Mutations in a minibinder against a Nitrospina Aha1 family protein

The target is an Activator of Hsp90 ATPase 1 (Aha1) family protein from Nitrospina, or possibly one domain of it. Its site combines hydrophobic strand and helix surfaces with polar residues and flanking loops.

Target sequence: MLTEENLVLTRTEPSGNGSIQFVYRIGNLGVTAVNFPTEDITQLEWTVDVVKFQDGETLRYELYHDTDLAKTTLKFRNDKAVNEFLEKAFAHLNEIHSKQEQKG

Starting 91-residue minibinder: QRLRRLTPEERERYARLLRRELKDEPELVAIFDRLVDDPGNFIFRSFIKAFGHIVPEDGGSEEGRQELQARLVALRASLRAYAAEIEAEEQ

Backbone model:
Amino acid sequence: MLTEENLVLTRTEPSGNGSIQFVYRIGNLGVTAVNFPTEDITQLEWTVDVVKFQDGETLRYELYHDTDLAKTTLKFRNDKAVNEFLEKAFAHLNEIHSKQEQKG
Amino acid sequence: QRLRRLTPEERERYARLLRRELKDEPELVAIFDRLVDDPGNFIFRSFIKAFGHIVPEDGGSEEGRQELQARLVALRASLRAYAAEIEAEEQ
């Protein structure tokens, strides 16, 4: 229930090369996941970053490597690994968001 | 544009329509069917939501049709990678 409901933006390459980006948002933070198809279609790599959204209702964001989830860009070789990371990320980012709501 | 939440009925409809796009690739349909009932497969469920954002019946516009095909290429790549992972684990 948490992840696809948090999906706010999807982008594809205009060439149709098989690359797709999913952007998820929880409060003012989020996760972007981009796959990069290779010539060997059996090897699909996901590049994942934690992001911070600009103030307001814009969907503009920047890389945000100040959380314990990720200090750098992460790479995963399959959907299972990404799904496991997404589960952890959504829980952690929801905790951050809930704490910010309590202070505000 | 920000993607909206789908109702359970819309999600089921879009999953069926997306499955229909794969009907000529029975090995991919088999993988699709293994994944469709897994609520923990966030990537796969994200594909269904992304597909629903493009009205499937609006395949008449050039931009909509190109976007649909790009998303189908990405979905097929993901399903083939999953199939290859299963085969590798069996060896």
């Amino acid at each position: 229930m948490l992840t696809e409901e948090n999906l706010v933006l999807t982008r594809t390459e205009p060439s149709g090369n098989g690359s797709i980006q999913f952007v998820y948002r929880i409060g003012n933070l989020g996760v972007t996941a981009v796959n990069f198809p290779t010539e060997d279609i059996t090897q699909l790599e996901w590049t994942v970053d934690v992001v911070k959204f600009q103030d307001g209702e814009t969907l503009r964001y920047e890389l945000y490597h100040d959380t314990d989830l990720a200090k750098t860009t992460l790479k995963f070789r399959n959907d299972k690994a990404v799904n496991e990371f997404l589960e952890k990320a959504f829980a952690h980012l929801n905790e951050i968001h809930s704490k910010q709501e309590q202070k505000g | 544009q920000r993607l909206r939440r789908l109702t359970p009925e819309e999600r089921e409809r879009y999953a069926r329509l997306l499955r229909r796009e794969l009907k000529d690739e029975p090995e991919l349909v088999a993988i699709f069917d293994r994944l469709v009932d897994d609520p923990g497969n966030f990537i796969f469920r994200s594909f269904i939501k992304a597909f629903g954002h493009i009205v499937p019946e609006d395949g008449g516009s050039e931009e909509g049709r190109q976007e649909l095909q790009a998303r189908l290429v990405a979905l097929r790549a993901s399903l083939r990678a999953y199939a290859a992972e299963i085969e590798a684990e069996e060896q």

All structures and effects on binding described here are computed predictions, not experimental measurements. Each mutant is made from and compared with the current lead, initially the starting design. Residues belong to the binder unless assigned to the target.

(1) The first mutant has lysine in place of Arg5, a loop residue against target Glu5, and histidine in place of Arg45, which forms a salt bridge from helix 3 to target Glu4. The modelled interface deteriorates sharply. No reliable pose emerges, perhaps because the shorter, mostly neutral histidine cannot keep the bridge.

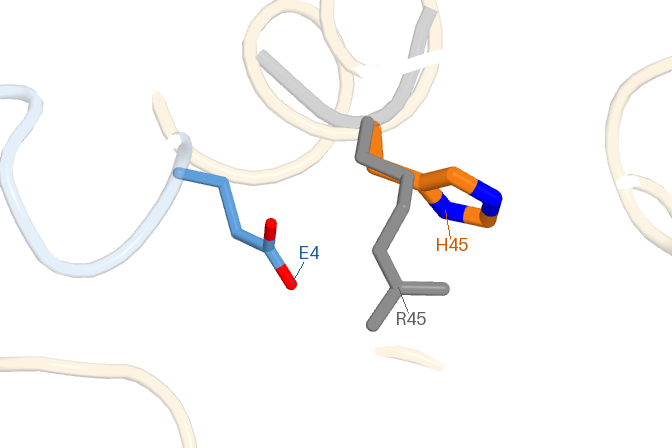
Histidine (orange) in place of Arg45 (gray), overlaid on the earlier pose, with target Glu4 (blue). Each close-up shows one of several predicted models, with close polar atoms joined by dashes; some don't hold up in repeat predictions, and the text doesn't count them.

(2) Threonine in place of Ala50, which rests on target Thr10, accompanies asparagine in place of Ala77, which grazes target Ile41 and Leu44 from helix 4. The predicted effect is positive, and this becomes the current lead. Thr50 adds a hydrogen bond to target Thr10, and Asn77 packs against target Ile41. Either modest enlargement may fill spare room.

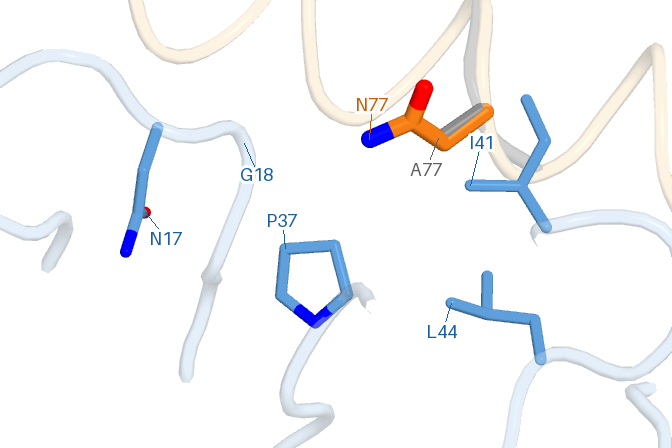
Asparagine in place of Ala77, with target Ile41 and Leu44.

(3) Helix 3 receives tyrosine in place of Phe42 and alanine in place of Ser46. Phe42 contacts target Thr3, Asn83, Leu86 and Glu87, while Ser46 touches target Phe22 and hydrogen-bonds to target Tyr24. The predicted effect is strongly negative. Placement becomes uncertain, which could reflect crowding by the added hydroxyl or loss of the serine's bond.

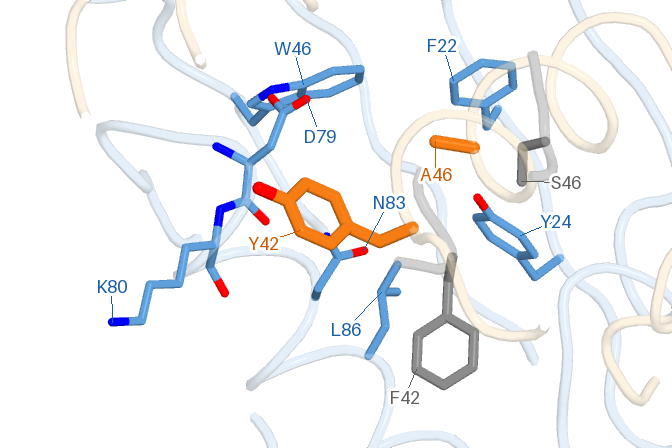
Tyr42 and Ala46 overlaid on the earlier pose, with target Tyr24 and Asn83.

(4) Tyrosine in place of Phe42 recurs, with serine in place of Gln1, which brushes target Val8 and Leu59. The modelled interface deteriorates severely, leaving no dependable pose. The shared tyrosine is the likelier cause, although it is not tested alone.

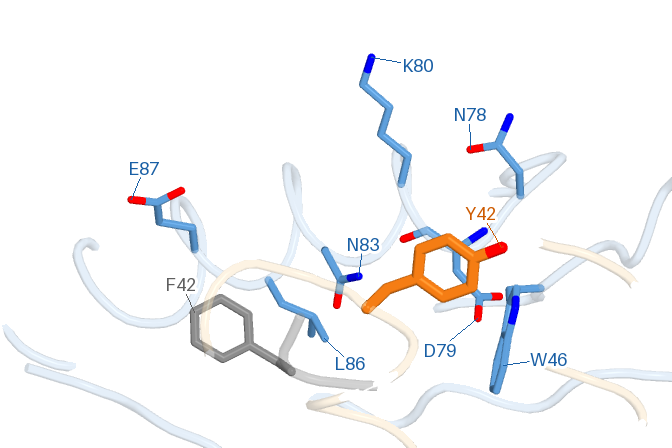
Tyr42 overlaid on the earlier pose, with target Asn83, Leu86 and Glu87.

(5) Methionine appears in place of both Arg2, which touches target Val8, and Ile43, which sits among target Phe22, Trp46, Asp79, Val82, Asn83 and Leu86. The predicted effect is negative. Met2 shifts to target Thr58 and Leu59, Met43 keeps the same neighbours, and Phe42 loses its packing against target Asn83. Flexible methionine may fit this largely hydrophobic pocket less snugly than isoleucine.

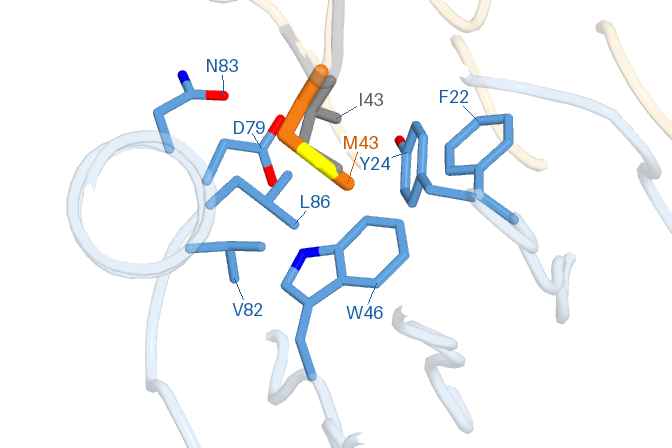
Methionine in place of Ile43, with target Phe22, Trp46 and Leu86.

(6) This mutant carries tyrosine in place of the pocket residue Ile43 and asparagine in place of Ser46, the partner of target Tyr24. A large deterioration of the modelled interface follows. The binder adopts a different pose, with Tyr43 on target Arg11 and Pro14, and Asn46 hydrogen-bonded to target Asn17 and Ser19. The original site probably cannot accommodate the larger pair.

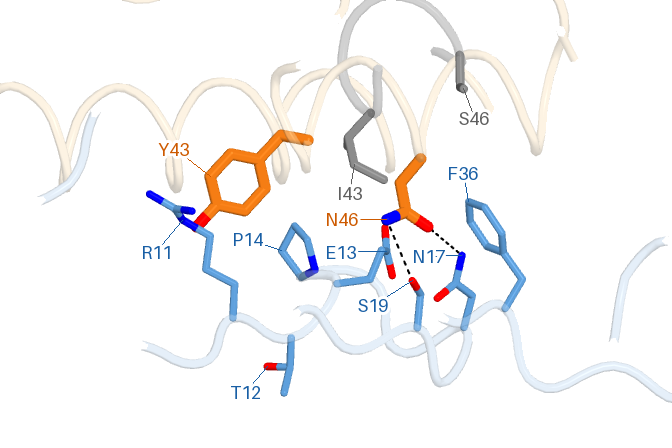
Tyr43 and Asn46 with target Arg11, Pro14 and Asn17, the earlier binder overlaid on the mutant's pose.

(7) At the same two contact points, alanine stands in place of Ile43 and lysine in place of Ser46. The predicted effect is heavily negative, with no credible placement. Alanine would leave the pocket underfilled, while lysine would push a long, charged chain against aromatic rings.

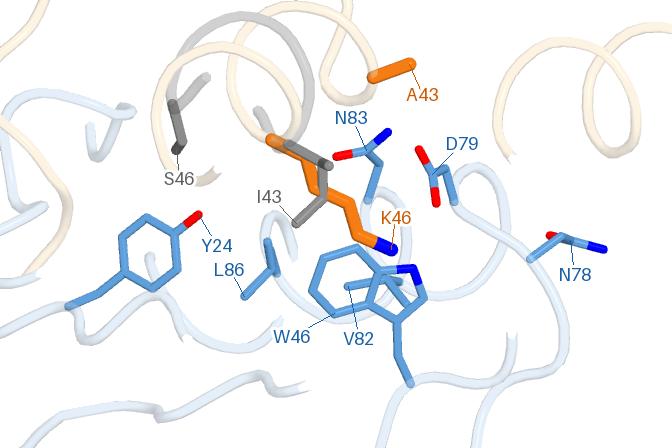
Ala43 and Lys46 overlaid on the earlier pose, with target Tyr24 and Trp46.

(8) Tryptophan in place of Phe47, which lies on target Ile20 and Phe22, joins tyrosine in place of Glu85, which meets target Asn78. The modelled interface deteriorates greatly. Both positions keep their partners, so the contacts do not explain the result.

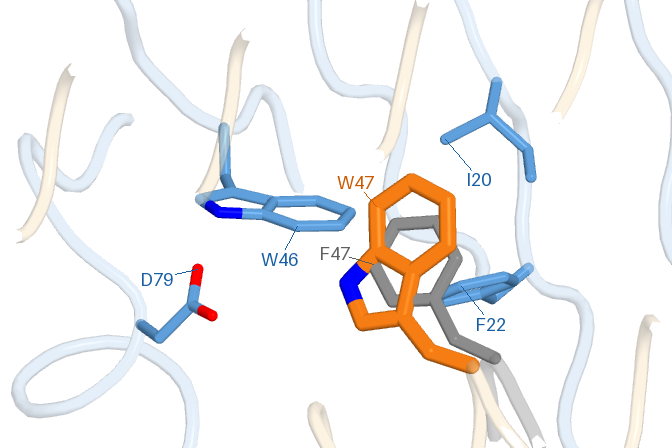
Tryptophan in place of Phe47, with target Ile20 and Phe22.

(9) The mutations are arginine in place of Phe42, whose contacts include target Leu86, and methionine in place of Asn77, beside target Ile41. Their predicted effect is strongly negative. The pose is unresolved, plausibly because a flexible, charged chain cannot reproduce the phenyl ring's packing.

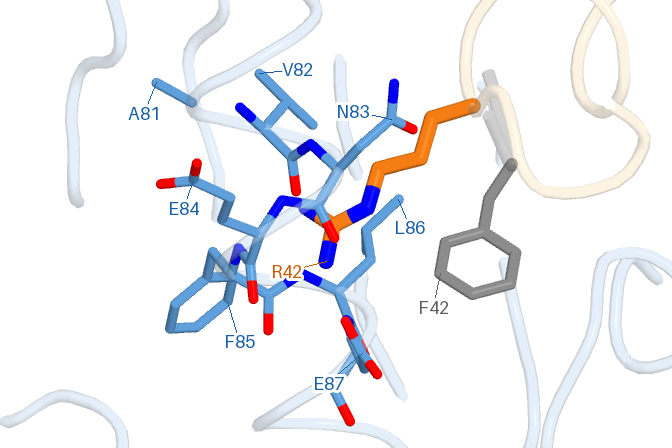
Arg42 overlaid on the earlier pose, with target Asn83, Leu86 and Glu87.

(10) Asparagine in place of Gly40, a loop residue grazing target Asn83, comes with glutamate in place of Thr50, the hydrogen-bond partner of target Thr10. The modelled interface deteriorates sharply, and the binder cannot be placed reliably. The loop may need glycine's backbone freedom, or glutamate may be too long for position 50.

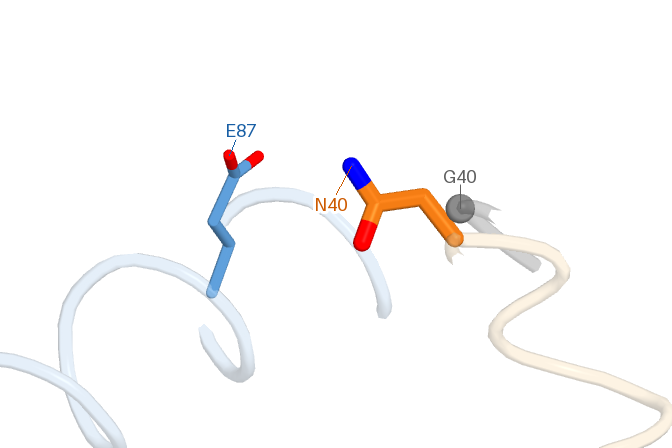
Asn40 overlaid on the earlier pose, with target Glu87.

(11) Helix 4 takes glutamine in place of Ala74, against target Ile20, and histidine in place of Ala81, against target Leu44. The predicted effect is negative. The new side chains hydrogen-bond to the backbones of target Gly18 and Thr42, respectively, but Thr50 loses its bond, and Ala70 and Val73 lose packing. Added bulk may displace the helix.

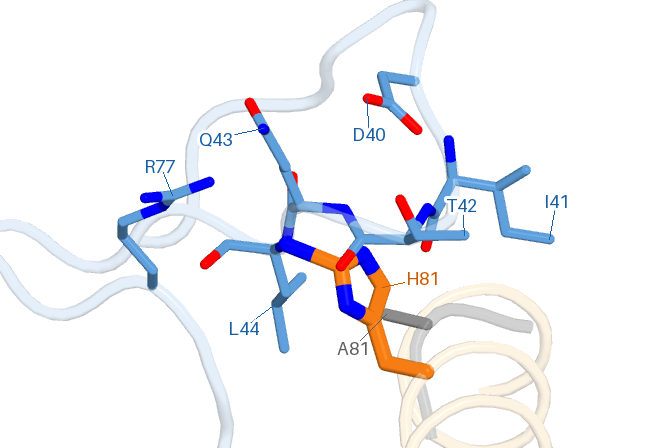
Histidine in place of Ala81, with target Thr42 and Leu44.

(12) Serine in place of Val73, which covers target Gly18, is paired with tyrosine in place of Ala81, next to target Leu44. The modelled interface deteriorates. Tyr81 packs more widely and bonds to the backbone of target Arg77, but Ser73 scarcely reaches its partner and Arg11 loses its salt bridge to target Glu4. Local gains may again disturb the wider fit.

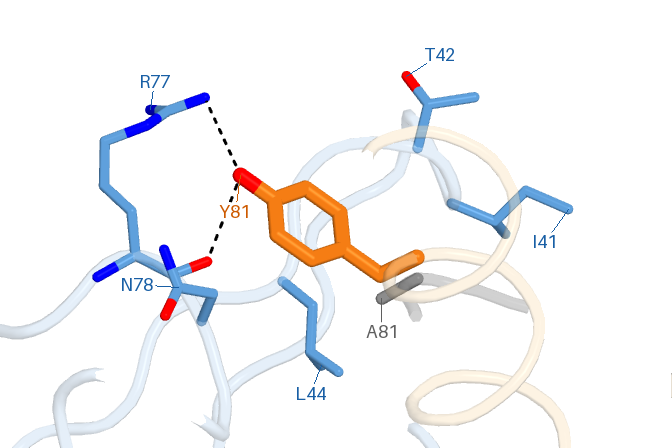
Tyrosine in place of Ala81, with target Leu44 and Arg77.

(13) Here threonine is in place of Ser46, beside target Phe22 and Tyr24, and serine in place of Glu85, against target Asn78. A large negative effect is predicted. Thr46 keeps the hydrogen bond and adds contact with target Leu7, but Lys49 loses its bond to that residue's backbone. Arg2, Phe42 and position 85 also lose packing. Even one extra methyl may crowd position 46, though losing Glu85, as in mutant 8, could also be responsible.

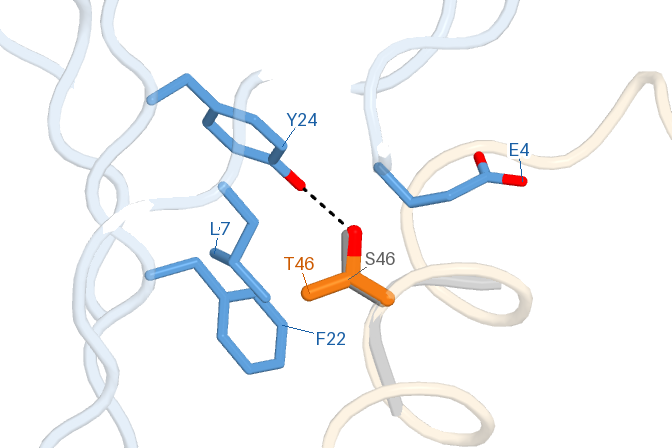
Threonine in place of Ser46, with target Leu7, Phe22 and Tyr24.

(14) Proline in place of Arg2, on target Val8, accompanies glutamate in place of Ser46, bonded to target Tyr24. The modelled interface deteriorates severely and has no well-defined pose. Glutamate may be too large and charged here, and proline could distort the backbone pairing of neighbouring Leu3 with target Val8.

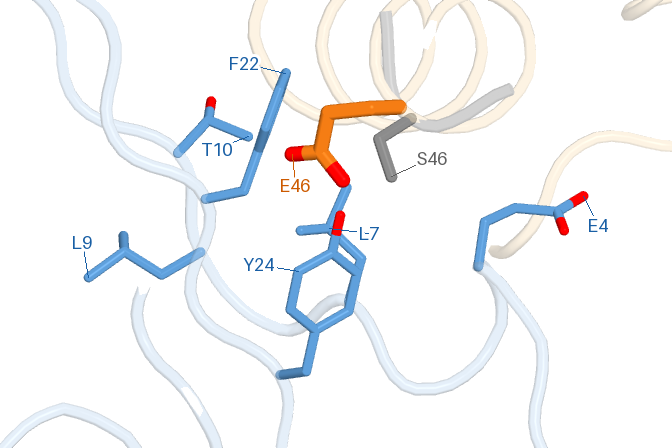
Glu46 overlaid on the earlier pose, with target Leu7, Phe22 and Tyr24.

(15) This mutant has phenylalanine in place of Gln1, loosely touching target Val8 and Leu59, and histidine in place of Asn77, on target Ile41. Its predicted effect is negative. Phe1 reaches target Leu9, His77 moves to target Pro37, and Arg2 leaves target Val8. The new contacts apparently do not compensate for those lost.

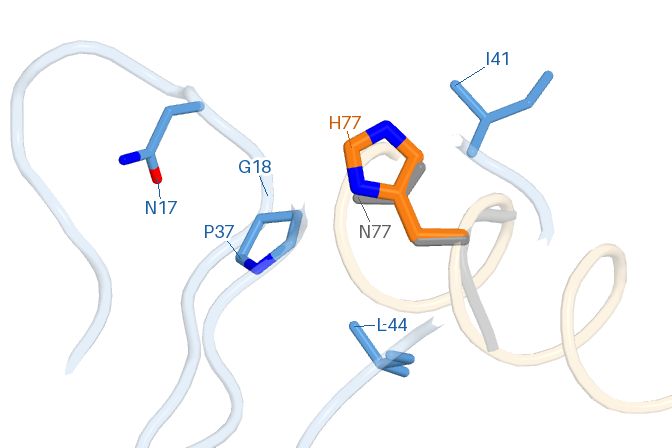
Histidine in place of Asn77, with target Pro37 and Ile41.

(16) Tyrosine in place of Ile43, in the pocket by target Trp46, is combined with lysine in place of Ala81, on target Leu44. The modelled interface deteriorates greatly. No trustworthy pose remains, consistent with the apparent size limits at both positions.

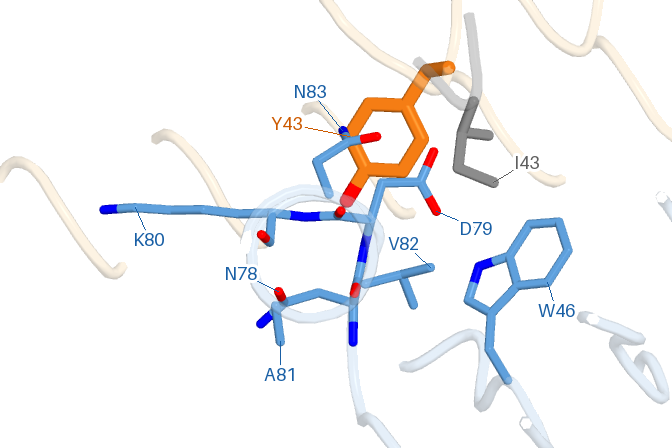
Tyr43 overlaid on the earlier pose, with target Trp46, Asp79 and Val82.

(17) Serine in place of Gln1, near target Val8 and Leu59, comes with alanine in place of Val73, on target Gly18. The modelled interface improves, and both mutations pass into the current lead. Ser1 keeps the same faint contacts, and Ala73 only skims target Gly16 and Gly18. A small side chain that favors helix more than serine does may help helix 4 settle, but neither mutation is isolated.

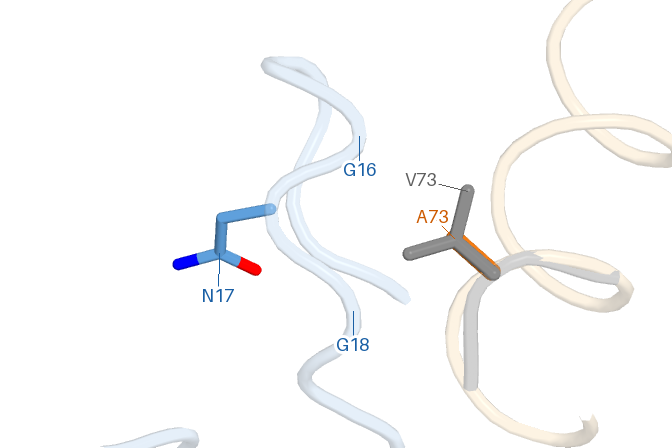
Alanine in place of Val73, with target Gly16, Asn17 and Gly18.

(18) Glutamine returns in place of Ser1, near target Val8 and Leu59, with proline in place of Arg5, now salt-bridged to target Glu5. The predicted effect is negative. Both new residues make only faint contact, and Arg71 loses its hold on target Thr10 and Thr12, although Glu67 bonds to the latter. Proline may restrict the loop unfavorably, or the reversion may matter.

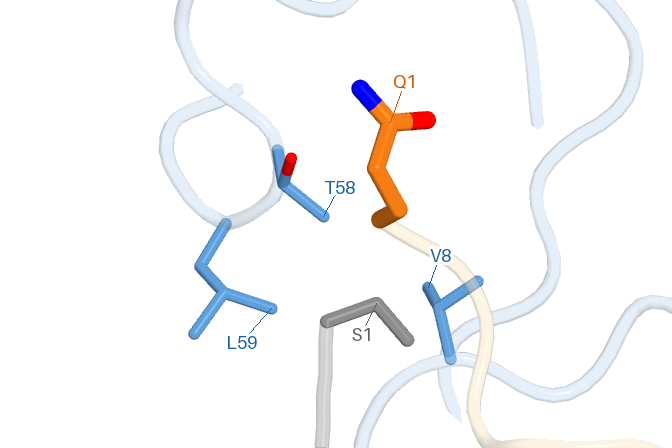
Glutamine in place of Ser1, with target Val8 and Leu59.

(19) Glycine in place of Arg5, the partner of target Glu5, joins valine in place of Arg71, which hydrogen-bonds to target Thr10 and lies against target Thr12. The predicted effect is positive, and both are kept. Gly5 has no consistent contact, and Val71 merely brushes target Thr12. The contacts do not explain the gain, though shedding two long side chains might ease the fit elsewhere.

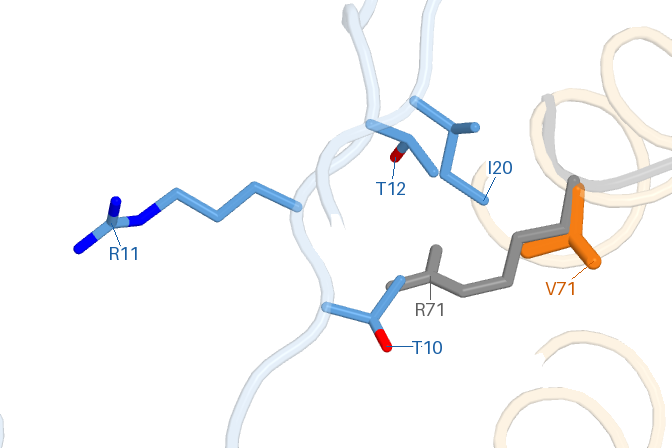
Valine in place of Arg71, with target Thr10 and Thr12.

Mutant 19 is the best design overall, carrying Ser1, Gly5, Thr50, Val71, Ala73 and Asn77. Its interface is modelled with confidence and improves greatly on the start.

Final sequence: SRLRGLTPEERERYARLLRRELKDEPELVAIFDRLVDDPGNFIFRSFIKTFGHIVPEDGGSEEGRQELQAVLAALRNSLRAYAAEIEAEEQ

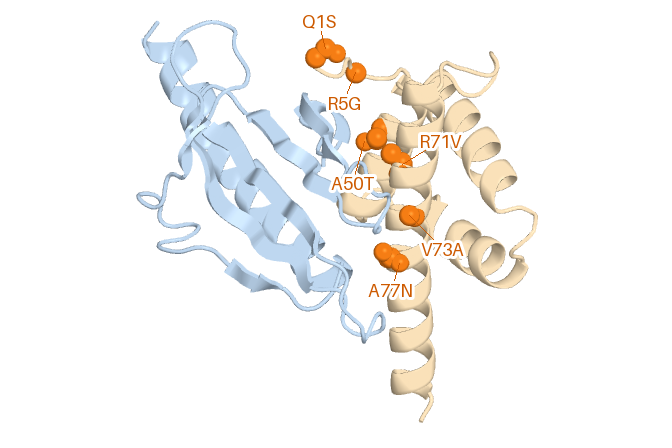
The final complex, with the target pale blue, the binder pale orange and side chains that differ from the start as orange spheres.

The predictions favor an interface centred on helix 3, although paired mutations leave individual preferences as inferences. Phenylalanine suits position 42 against target Leu86, isoleucine position 43 in the pocket by target Trp46, and serine position 46 beside target Tyr24. Phe47 covers target Ile20 and Phe22, and Thr50 offers a hydroxyl to target Thr10. Around this core, Arg11 and Arg45 pair with target Glu4, while Leu3 and Lys49 hydrogen-bond to the target's N-terminal backbone.

On helix 4, the predictions favor compact residues at 71, 73, 74 and 81, asparagine at 77 and probably glutamate at 85. They disfavor tyrosine or arginine at 42, a much larger or smaller residue at 43, any tested replacement of Ser46, bulk along helix 4 and proline in the binder's N-terminal loop.